The binder covers a surface that runs from the end of the target's first helix, across a loop and neighbouring strands, to its C-terminal helix. The target is a eukaryotic UBC core domain-containing protein, and the binder is a 68-residue minibinder with two helices. All structures and effects described here come from computational prediction, and none has been measured.

Target sequence: MSTPAKRRLMKDLKTIQSQTDETIFAAPFEDNIQLWCAVIIGPEGTIYQGGTFSLTLKFKETYPTNPPEIKFFSKMFHPNIYEDGSLCLDLLQMKWSPTYDVYGILVSIQSLLDDPNVSSPANIKAAELFTNDYEAYKEKVKETVIASWMDTN

Starting binder: QMSQLEKFLKQVEITISLIEEEIEEREEGSKEQIKLKKILAKWEKLKEVLEKLIEKEEEGEEGEEENQ

The two are predicted to dock like this:
Amino acid sequence: MSTPAKRRLMKDLKTIQSQTDETIFAAPFEDNIQLWCAVIIGPEGTIYQGGTFSLTLKFKETYPTNPPEIKFFSKMFHPNIYEDGSLCLDLLQMKWSPTYDVYGILVSIQSLLDDPNVSSPANIKAAELFTNDYEAYKEKVKETVIASWMDTN
Amino acid sequence: QMSQLEKFLKQVEITISLIEEEIEEREEGSKEQIKLKKILAKWEKLKEVLEKLIEKEEEGEEGEEENQ
């Protein structure tokens, strides 16, 4: 018998498969609907353009009451992403709502790339460069865009 | 409606174009350019693999009963 979490994740999978969005890709790992791999494409017109950033989402049996644990596999340089790939986003903490689904979560993360919150950074160096030396920040981000291309092979 | 593989192939083609742009910006024969050319070759191979998988997906759809 499937659990409520697994039933919701099957619905979320159908939602992702029906999207026309060509910049968000996600699917569960084989034999475990509660563990997903995703790729977020860096938005056009941003310094992240062309990046193929991969991440994992881990869902507990309490999903969607509780958010997933999200971790980037791609090397990132961003004020709200820890060096170990963990994500600091209020949507996934105090502002979580069960109405968010996997697609909505990934779109929110994609939007975060070009709209960082520097007030309480997960990566202090990235926040300092973003605020005080934006050209150096852009150079670091471009390094991560190029690095993301190597991860796919 | 496009499948996930077809959507991903479109992004792969865009990424190939961006890699080609980065190659063009580098000095001919530089270490960075050589590295980018190796990356490009891998992405072009990925494109070939995706094209074959999409062909198999279309063949399976024609022969499968599942149309729900």

Each candidate is made from, and compared with, the template, meaning the best design so far. All mutations are in the binder.

## Candidate 1: p.Gln4Ile/p.Leu18Met

In binder helix 1, Gln4 rests against target Gln17 and Leu18 against target Trp149. Predicted binding is weaker, and the complex cannot be modelled reliably. Either the loss of a polar side chain or the more flexible methionine could be responsible.

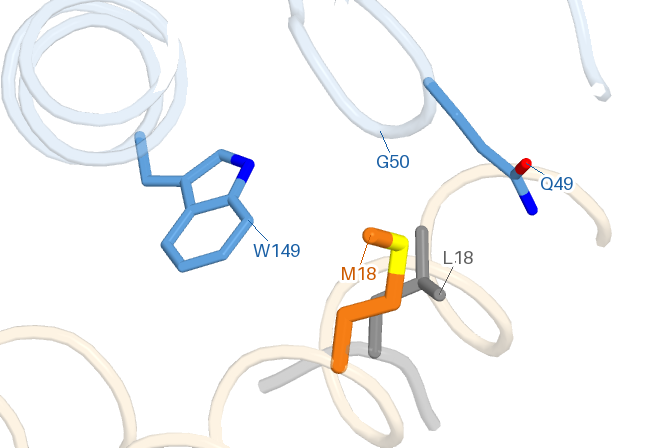
The p.Leu18Met site near target Gly50 and Trp149, with the old side chain gray, the new one orange and target residues blue. These views use one predicted model apiece and draw its polar contacts as dashes; only those that persist from model to model count as bonds in the text.

## Candidate 2: p.Lys7Arg

Lys7, in helix 1, hydrogen-bonds to the backbone of target Gln19 and lies against target Thr20, Glu22 and Phe25. The modelled interaction gets stronger, and this becomes the template. Arginine keeps those contacts, while binder Gln4 gains contact with target Phe25 and a hydrogen bond to the target Ala26 backbone. The broad guanidinium group, rich in hydrogen-bond donors, may seat the helix better on this acidic loop.

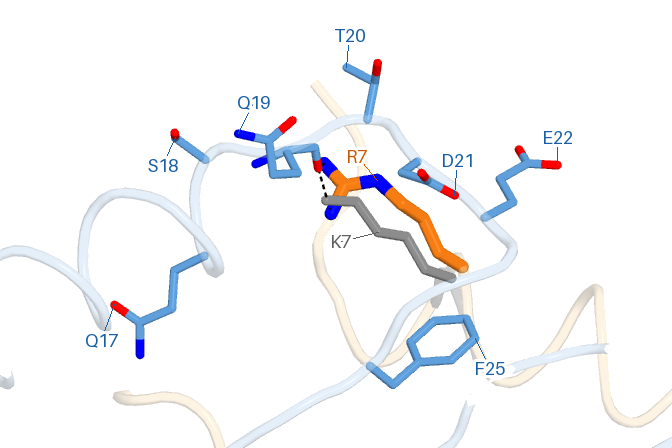
Close-up of p.Lys7Arg with target Gln19, Thr20, Glu22 and Phe25.

## Candidate 3: p.Arg7Ser/p.Phe8Asn/p.Glu66Leu

Arg7 grips the target loop, Phe8 meets target Phe25, and Glu66 in helix 2 has no lasting target contact. The candidate is predicted to bind far worse, and its placement is uncertain. Serine probably cannot reach the loop and asparagine offers no aromatic surface, though neither effect is isolated.

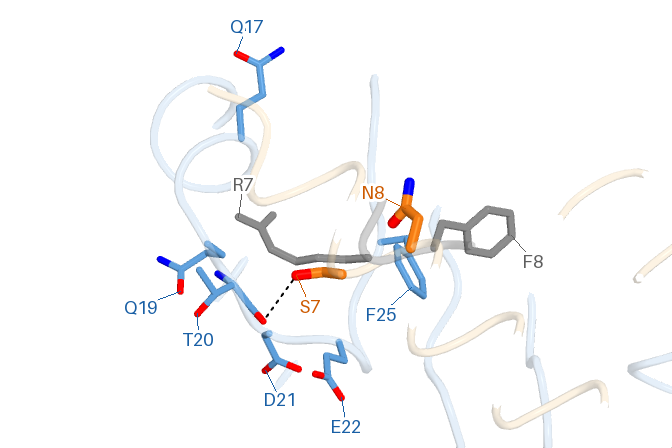
Close-up of p.Arg7Ser/p.Phe8Asn with target Gln19, Glu22 and Phe25.

## Candidate 4: p.Glu22Met/p.Lys35Ile

Binder Glu22, in helix 1, forms a salt bridge with target Lys142 and leans on target Trp149. Lys35, in helix 2, touches target Met150. Predicted binding is much weaker, with no dependable arrangement of the chains. Methionine cannot form the salt bridge, a plausible cause, but Ile35 may also contribute.

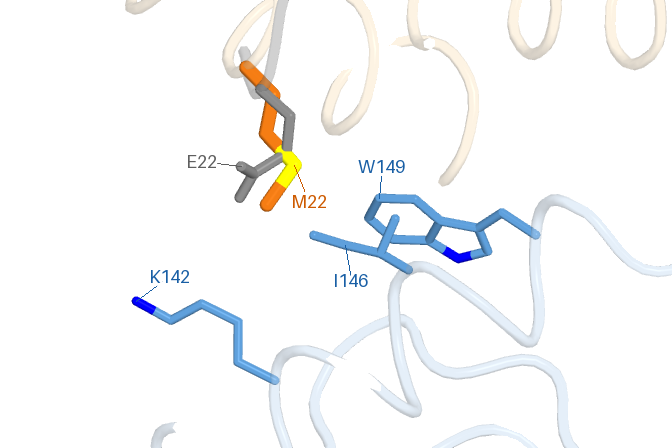
Close-up of p.Glu22Met with target Lys142, Ile146 and Trp149.

## Candidate 5: p.Phe8Tyr

Binder Phe8 sits against target Phe25. The modelled interaction is essentially unchanged, so the template stays. Tyr8 keeps the ring contact, suggesting room for a hydroxyl, although binder Gln11 no longer rests against target Glu22.

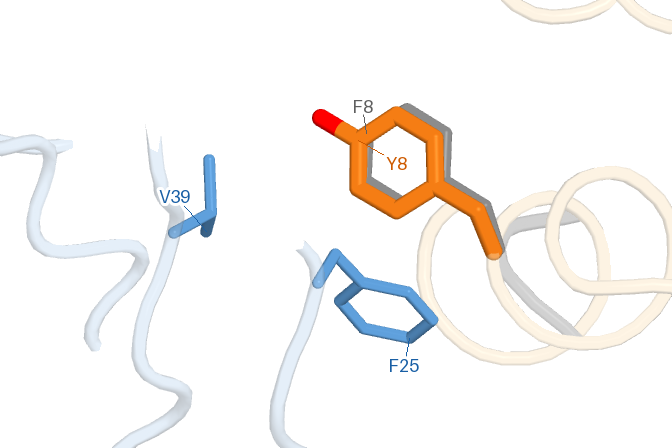
Close-up of p.Phe8Tyr with target Phe25 and Val39.

## Candidate 6: p.Lys35Met

Binder Lys35 lies alongside target Met150. This candidate is expected to be a weaker binder, and no trustworthy complex emerges. A nonpolar neighbour evidently does not guarantee that a nonpolar replacement helps. Lysine may suit the site by offering both a hydrocarbon stem and a water-friendly tip.

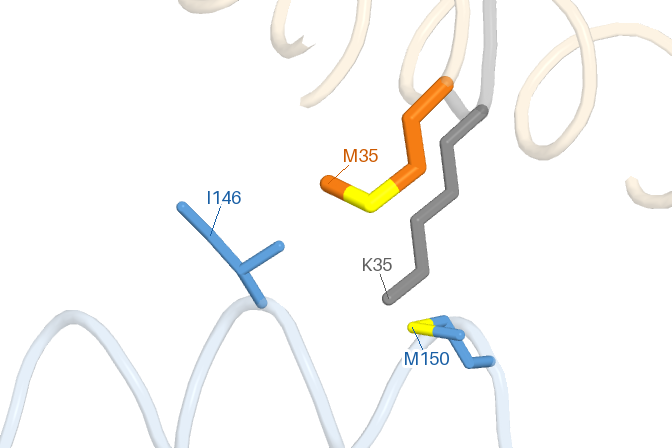
Close-up of p.Lys35Met with target Ile146 and Met150.

## Candidate 7: p.Gln11Thr/p.Glu22Val/p.Lys35Trp

Gln11, in helix 1, hydrogen-bonds to the target Glu22 backbone and touches that residue, Phe25 and Ile41. Binder Glu22 pairs with target Lys142, and Lys35 meets target Met150. The modelled interaction gets much weaker, leaving the binder's position unresolved. Shorter reach, a lost salt bridge and added bulk are all possible causes.

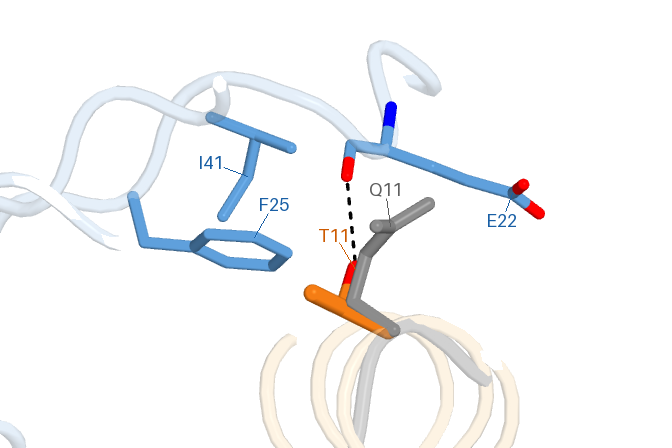
Close-up of p.Gln11Thr with target Glu22, Phe25 and Ile41.

## Candidate 8: p.Glu22Asp

Binder Glu22 contacts both Lys142 and Trp149 of the target. Predicted binding is far weaker, and the docking is unreliable. Since aspartate keeps the charge, length probably matters too: a side chain one carbon shorter may fail to span both partners. Aspartate is also less favorable in a helix.

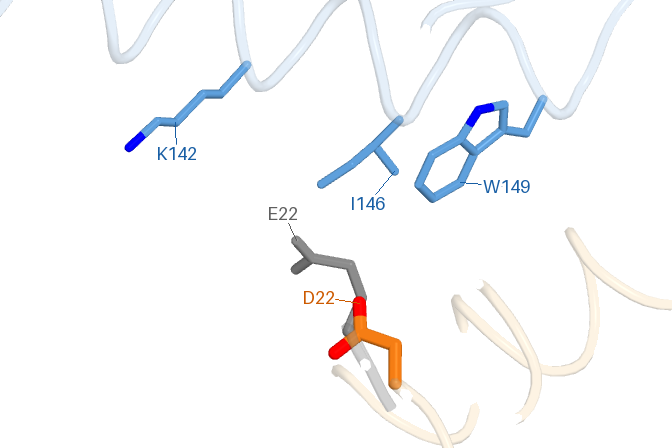
Close-up of p.Glu22Asp with target Lys142, Ile146 and Trp149.

## Candidate 9: p.Arg26Pro

Arg26, in the loop between the binder's helices, only grazes target Ile146. The candidate is predicted to bind much worse, with no credible binding geometry. So light a contact hardly explains this. Proline may instead distort the turn that aligns the helices.

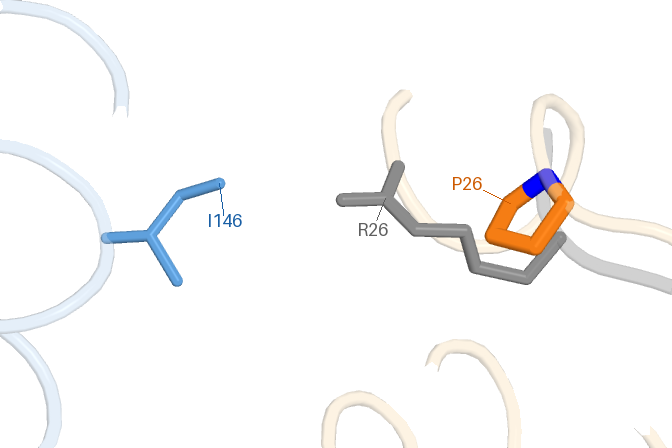
Close-up of p.Arg26Pro with target Ile146.

## Candidate 10: p.Phe8Tyr/p.Glu44Leu/p.Ile54Val

Phe8 touches target Phe25, while binder Glu44 and Ile54, in helix 2, make no persistent target contact. Predicted binding is stronger, and all three mutations enter the template. Tyr8 still meets Phe25, Leu44 and Val54 stay off the interface, and binder Gln11 loses its hydrogen bond and contact with target Glu22. These contacts do not explain the gain. Because p.Phe8Tyr alone was neutral, the helix 2 changes or the combination may act indirectly.

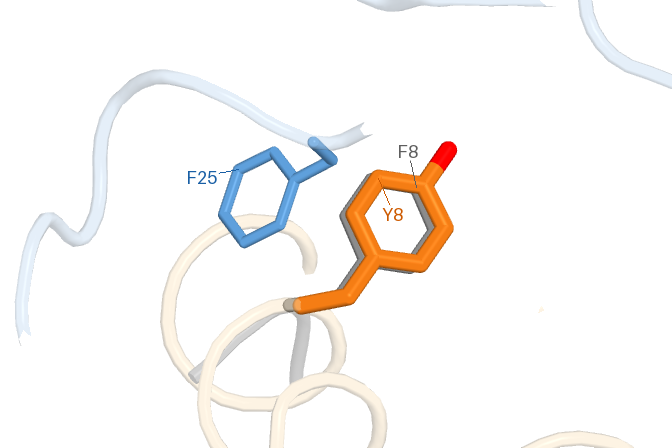
Close-up of p.Phe8Tyr with target Phe25.

## Candidate 11: p.Trp43Phe

Trp43, in helix 2, lies against target Thr52, Trp149 and Thr152 and hydrogen-bonds to the Trp149 backbone. The result is expected to be a far weaker binder, and the complex is poorly defined. Phenylalanine is smaller and lacks the indole NH, so it probably loses both surface coverage and the hydrogen bond.

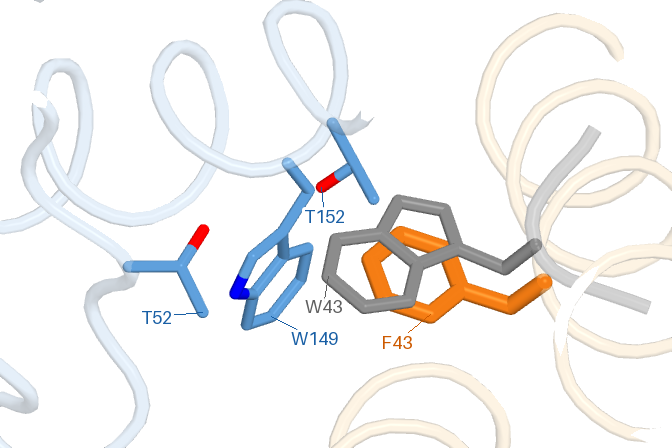
Close-up of p.Trp43Phe with target Thr52, Trp149 and Thr152.

## Candidate 12: p.Leu36Glu/p.Ile39Leu

In helix 2, Leu36 brushes target Ile146 and Trp149, and Ile39 presses against target Trp149 and Met150. The modelled interaction gets far weaker, and the chains find no convincing fit. A charge beside this nonpolar patch may be costly, as may the different branching of leucine.

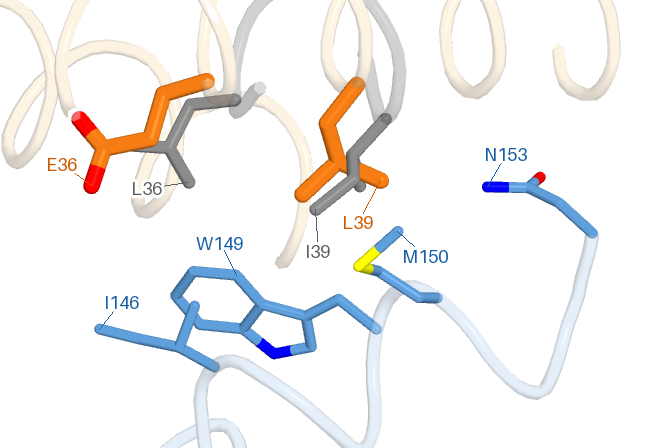
Close-up of p.Leu36Glu/p.Ile39Leu with target Ile146, Trp149 and Met150.

## Candidate 13: p.Gln4Met/p.Lys42Glu

Gln4 touches target Phe25 and hydrogen-bonds to the target Ala26 backbone, while Lys42 in helix 2 just reaches target Thr152. This candidate is predicted to bind better and becomes the template. Met4 gives up the hydrogen bond but lies against target Gln17 and Phe25, and Glu42 remains peripheral. A flexible nonpolar chain may suit Phe25, though the charge reversal could also account for the gain.

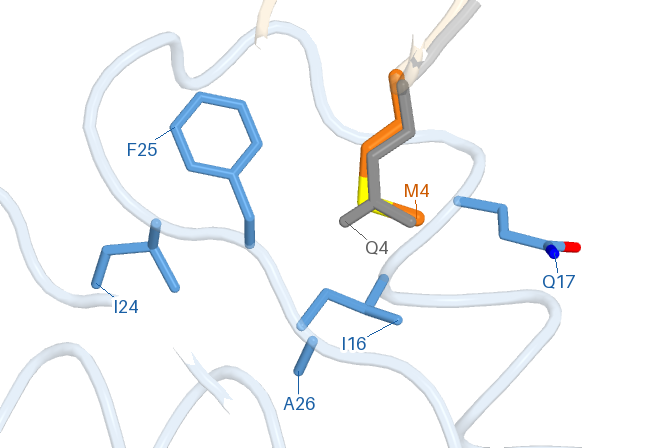
Close-up of p.Gln4Met with target Gln17, Phe25 and Ala26.

## Candidate 14: p.Arg7Asn/p.Ile19Ala/p.Trp43Phe

Arg7 now hydrogen-bonds to the backbones of target Gln19 and Asp21. Ile19 in helix 1 and Trp43 both touch target Trp149. Predicted binding is much weaker, and the interface cannot be resolved. All three side chains shrink, but p.Trp43Phe alone was severely damaging on an earlier template, so little can be inferred about the others.

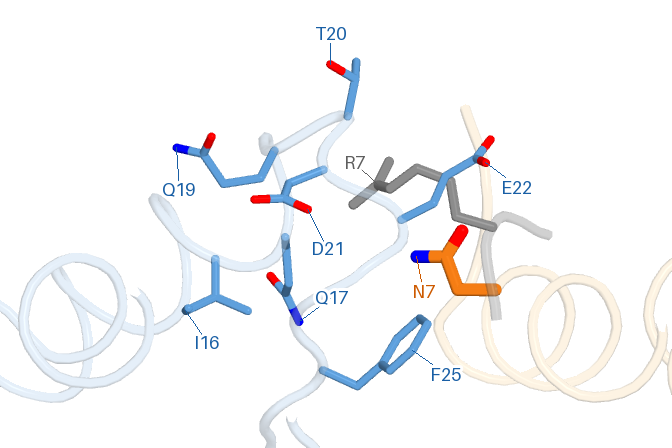
Close-up of p.Arg7Asn with target Gln19, Asp21, Glu22 and Phe25.

## Candidate 15: p.Tyr8Glu/p.Glu22Tyr

Tyr8 adjoins target Phe25, and binder Glu22 holds the salt bridge to target Lys142. The pair gives what is expected to be a much weaker binder. Glu8 still touches Phe25, and Tyr22 lies against target Lys142, Ile146 and Trp149, but the salt bridge is gone and binder Met4 leaves Phe25. The new nonpolar contact apparently cannot offset losing the charge pair, the ring at position 8, or both.

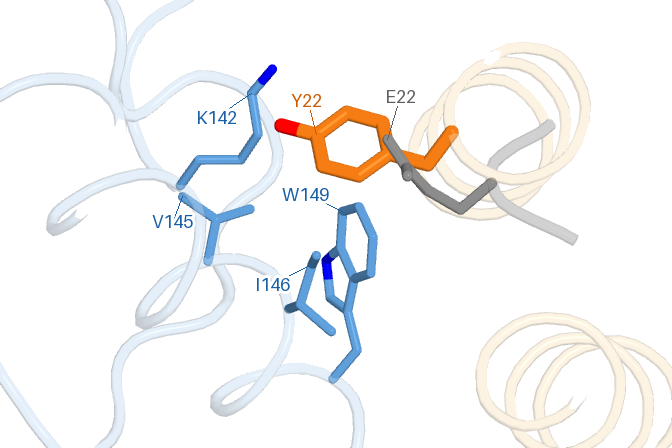
Close-up of p.Glu22Tyr with target Lys142, Ile146 and Trp149.

## Candidate 16: p.Ile39Ala

Binder Ile39 bears on target Trp149 and Met150. The modelled interaction gets stronger, making this the template. Ala39 only skims those residues, while binder Leu36 gains contact with Met150. Removing bulk may let helix 2 settle more favorably, which would also fit the poor result of the candidate carrying Leu39.

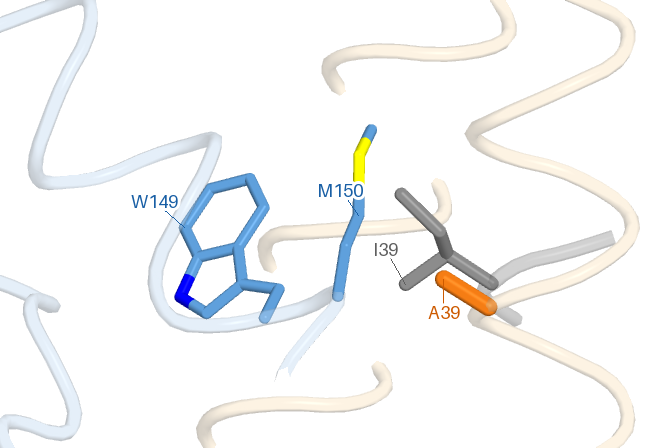
Close-up of p.Ile39Ala with target Trp149 and Met150.

## Candidate 17: p.Trp43Ser

Trp43 touches target Thr52 and Trp149 and retains its hydrogen bond to the Trp149 backbone. The candidate is predicted to bind worse. Ser43 makes only glancing contact with target Trp149 and Thr152, and the hydrogen bond disappears, again suggesting a need for the indole. The penalty is smaller than with phenylalanine, but the templates differ, so the two cannot be ranked directly.

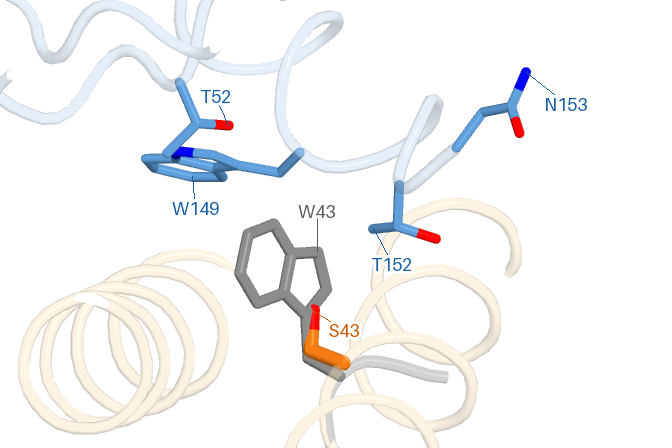
Close-up of p.Trp43Ser with target Thr52, Trp149 and Thr152.

## Candidate 18: p.Glu6Gln/p.Ile14Lys

Glu6 and Ile14, both in helix 1, have no sustained target contact. Predicted binding is about the same, and the template is retained. Gln6 stays clear of the target, and Lys14 approaches target Glu22 only marginally, probably too loosely for the opposite charges to help.

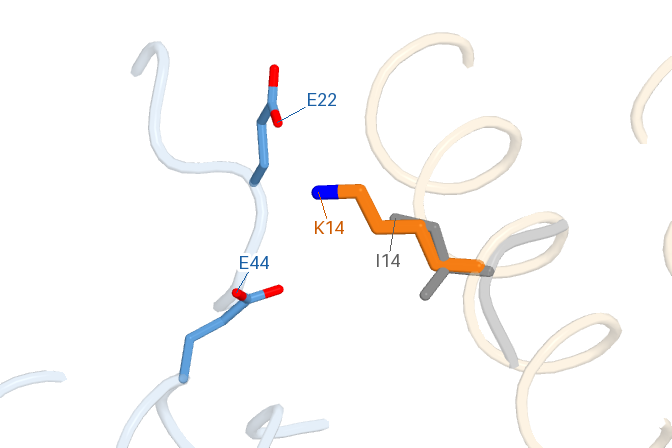
Close-up of p.Ile14Lys with target Glu22 and Glu44.

## Candidate 19: p.Glu62Ala/p.Glu65Asp

Glu62 and Glu65, near the end of helix 2, do not engage the target. The candidate is predicted to bind about as well as the template and is not carried forward. Neither replacement reaches the interface, which likely explains the lack of effect.

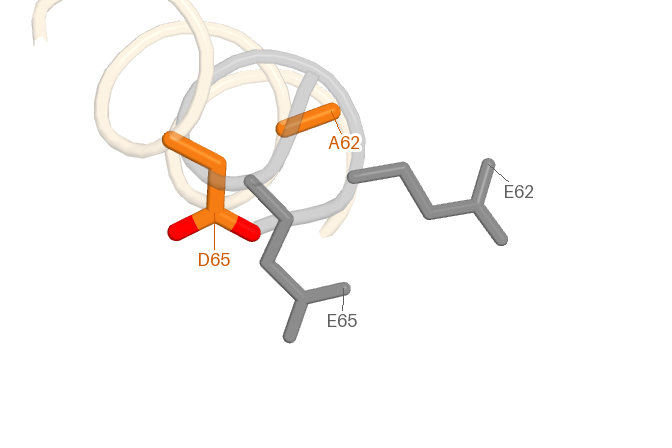
Close-up of p.Glu62Ala/p.Glu65Asp, with no target residue near enough to draw.

## The resulting design

The best design is candidate 16, carrying p.Gln4Met/p.Lys7Arg/p.Phe8Tyr/p.Ile39Ala/p.Lys42Glu/p.Glu44Leu/p.Ile54Val. It is expected to be a far stronger binder than the starting design, and its interface is modelled with confidence.

Final binder: QMSMLERYLKQVEITISLIEEEIEEREEGSKEQIKLKKALAEWLKLKEVLEKLVEKEEEGEEGEEENQ

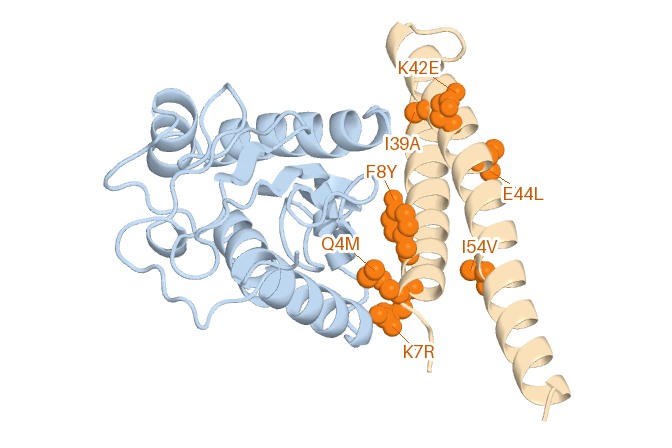
The whole final complex, with the target pale blue, the binder pale orange and side chains that differ from the start as orange spheres.

## What this target wants from a binder

The predictions favor a binder that engages two aromatic patches and their polar rims. Around target Phe25, they favor binder Arg7, which reaches the loop backbone, and phenylalanine or tyrosine at position 8. Binder Met4 and Gln11 complete this patch, and Lys10 pairs with target Glu22, although none of these three is tested alone.

Around target Trp149, binder Thr15, Leu18, Ile19 and Leu36 provide largely nonpolar contact. The clearest predicted preferences here are tryptophan at 43 for its broad ring and backbone hydrogen bond, full-length glutamate at 22 for target Lys142, lysine at 35 beside target Met150, and a small alanine at 39.

The predictions argue against shortening or neutralizing binder Glu22, shrinking Trp43, making position 35 nonpolar or placing proline at 26. The changes tried at binder positions 6, 14, 62 and 65 make little difference to predicted binding.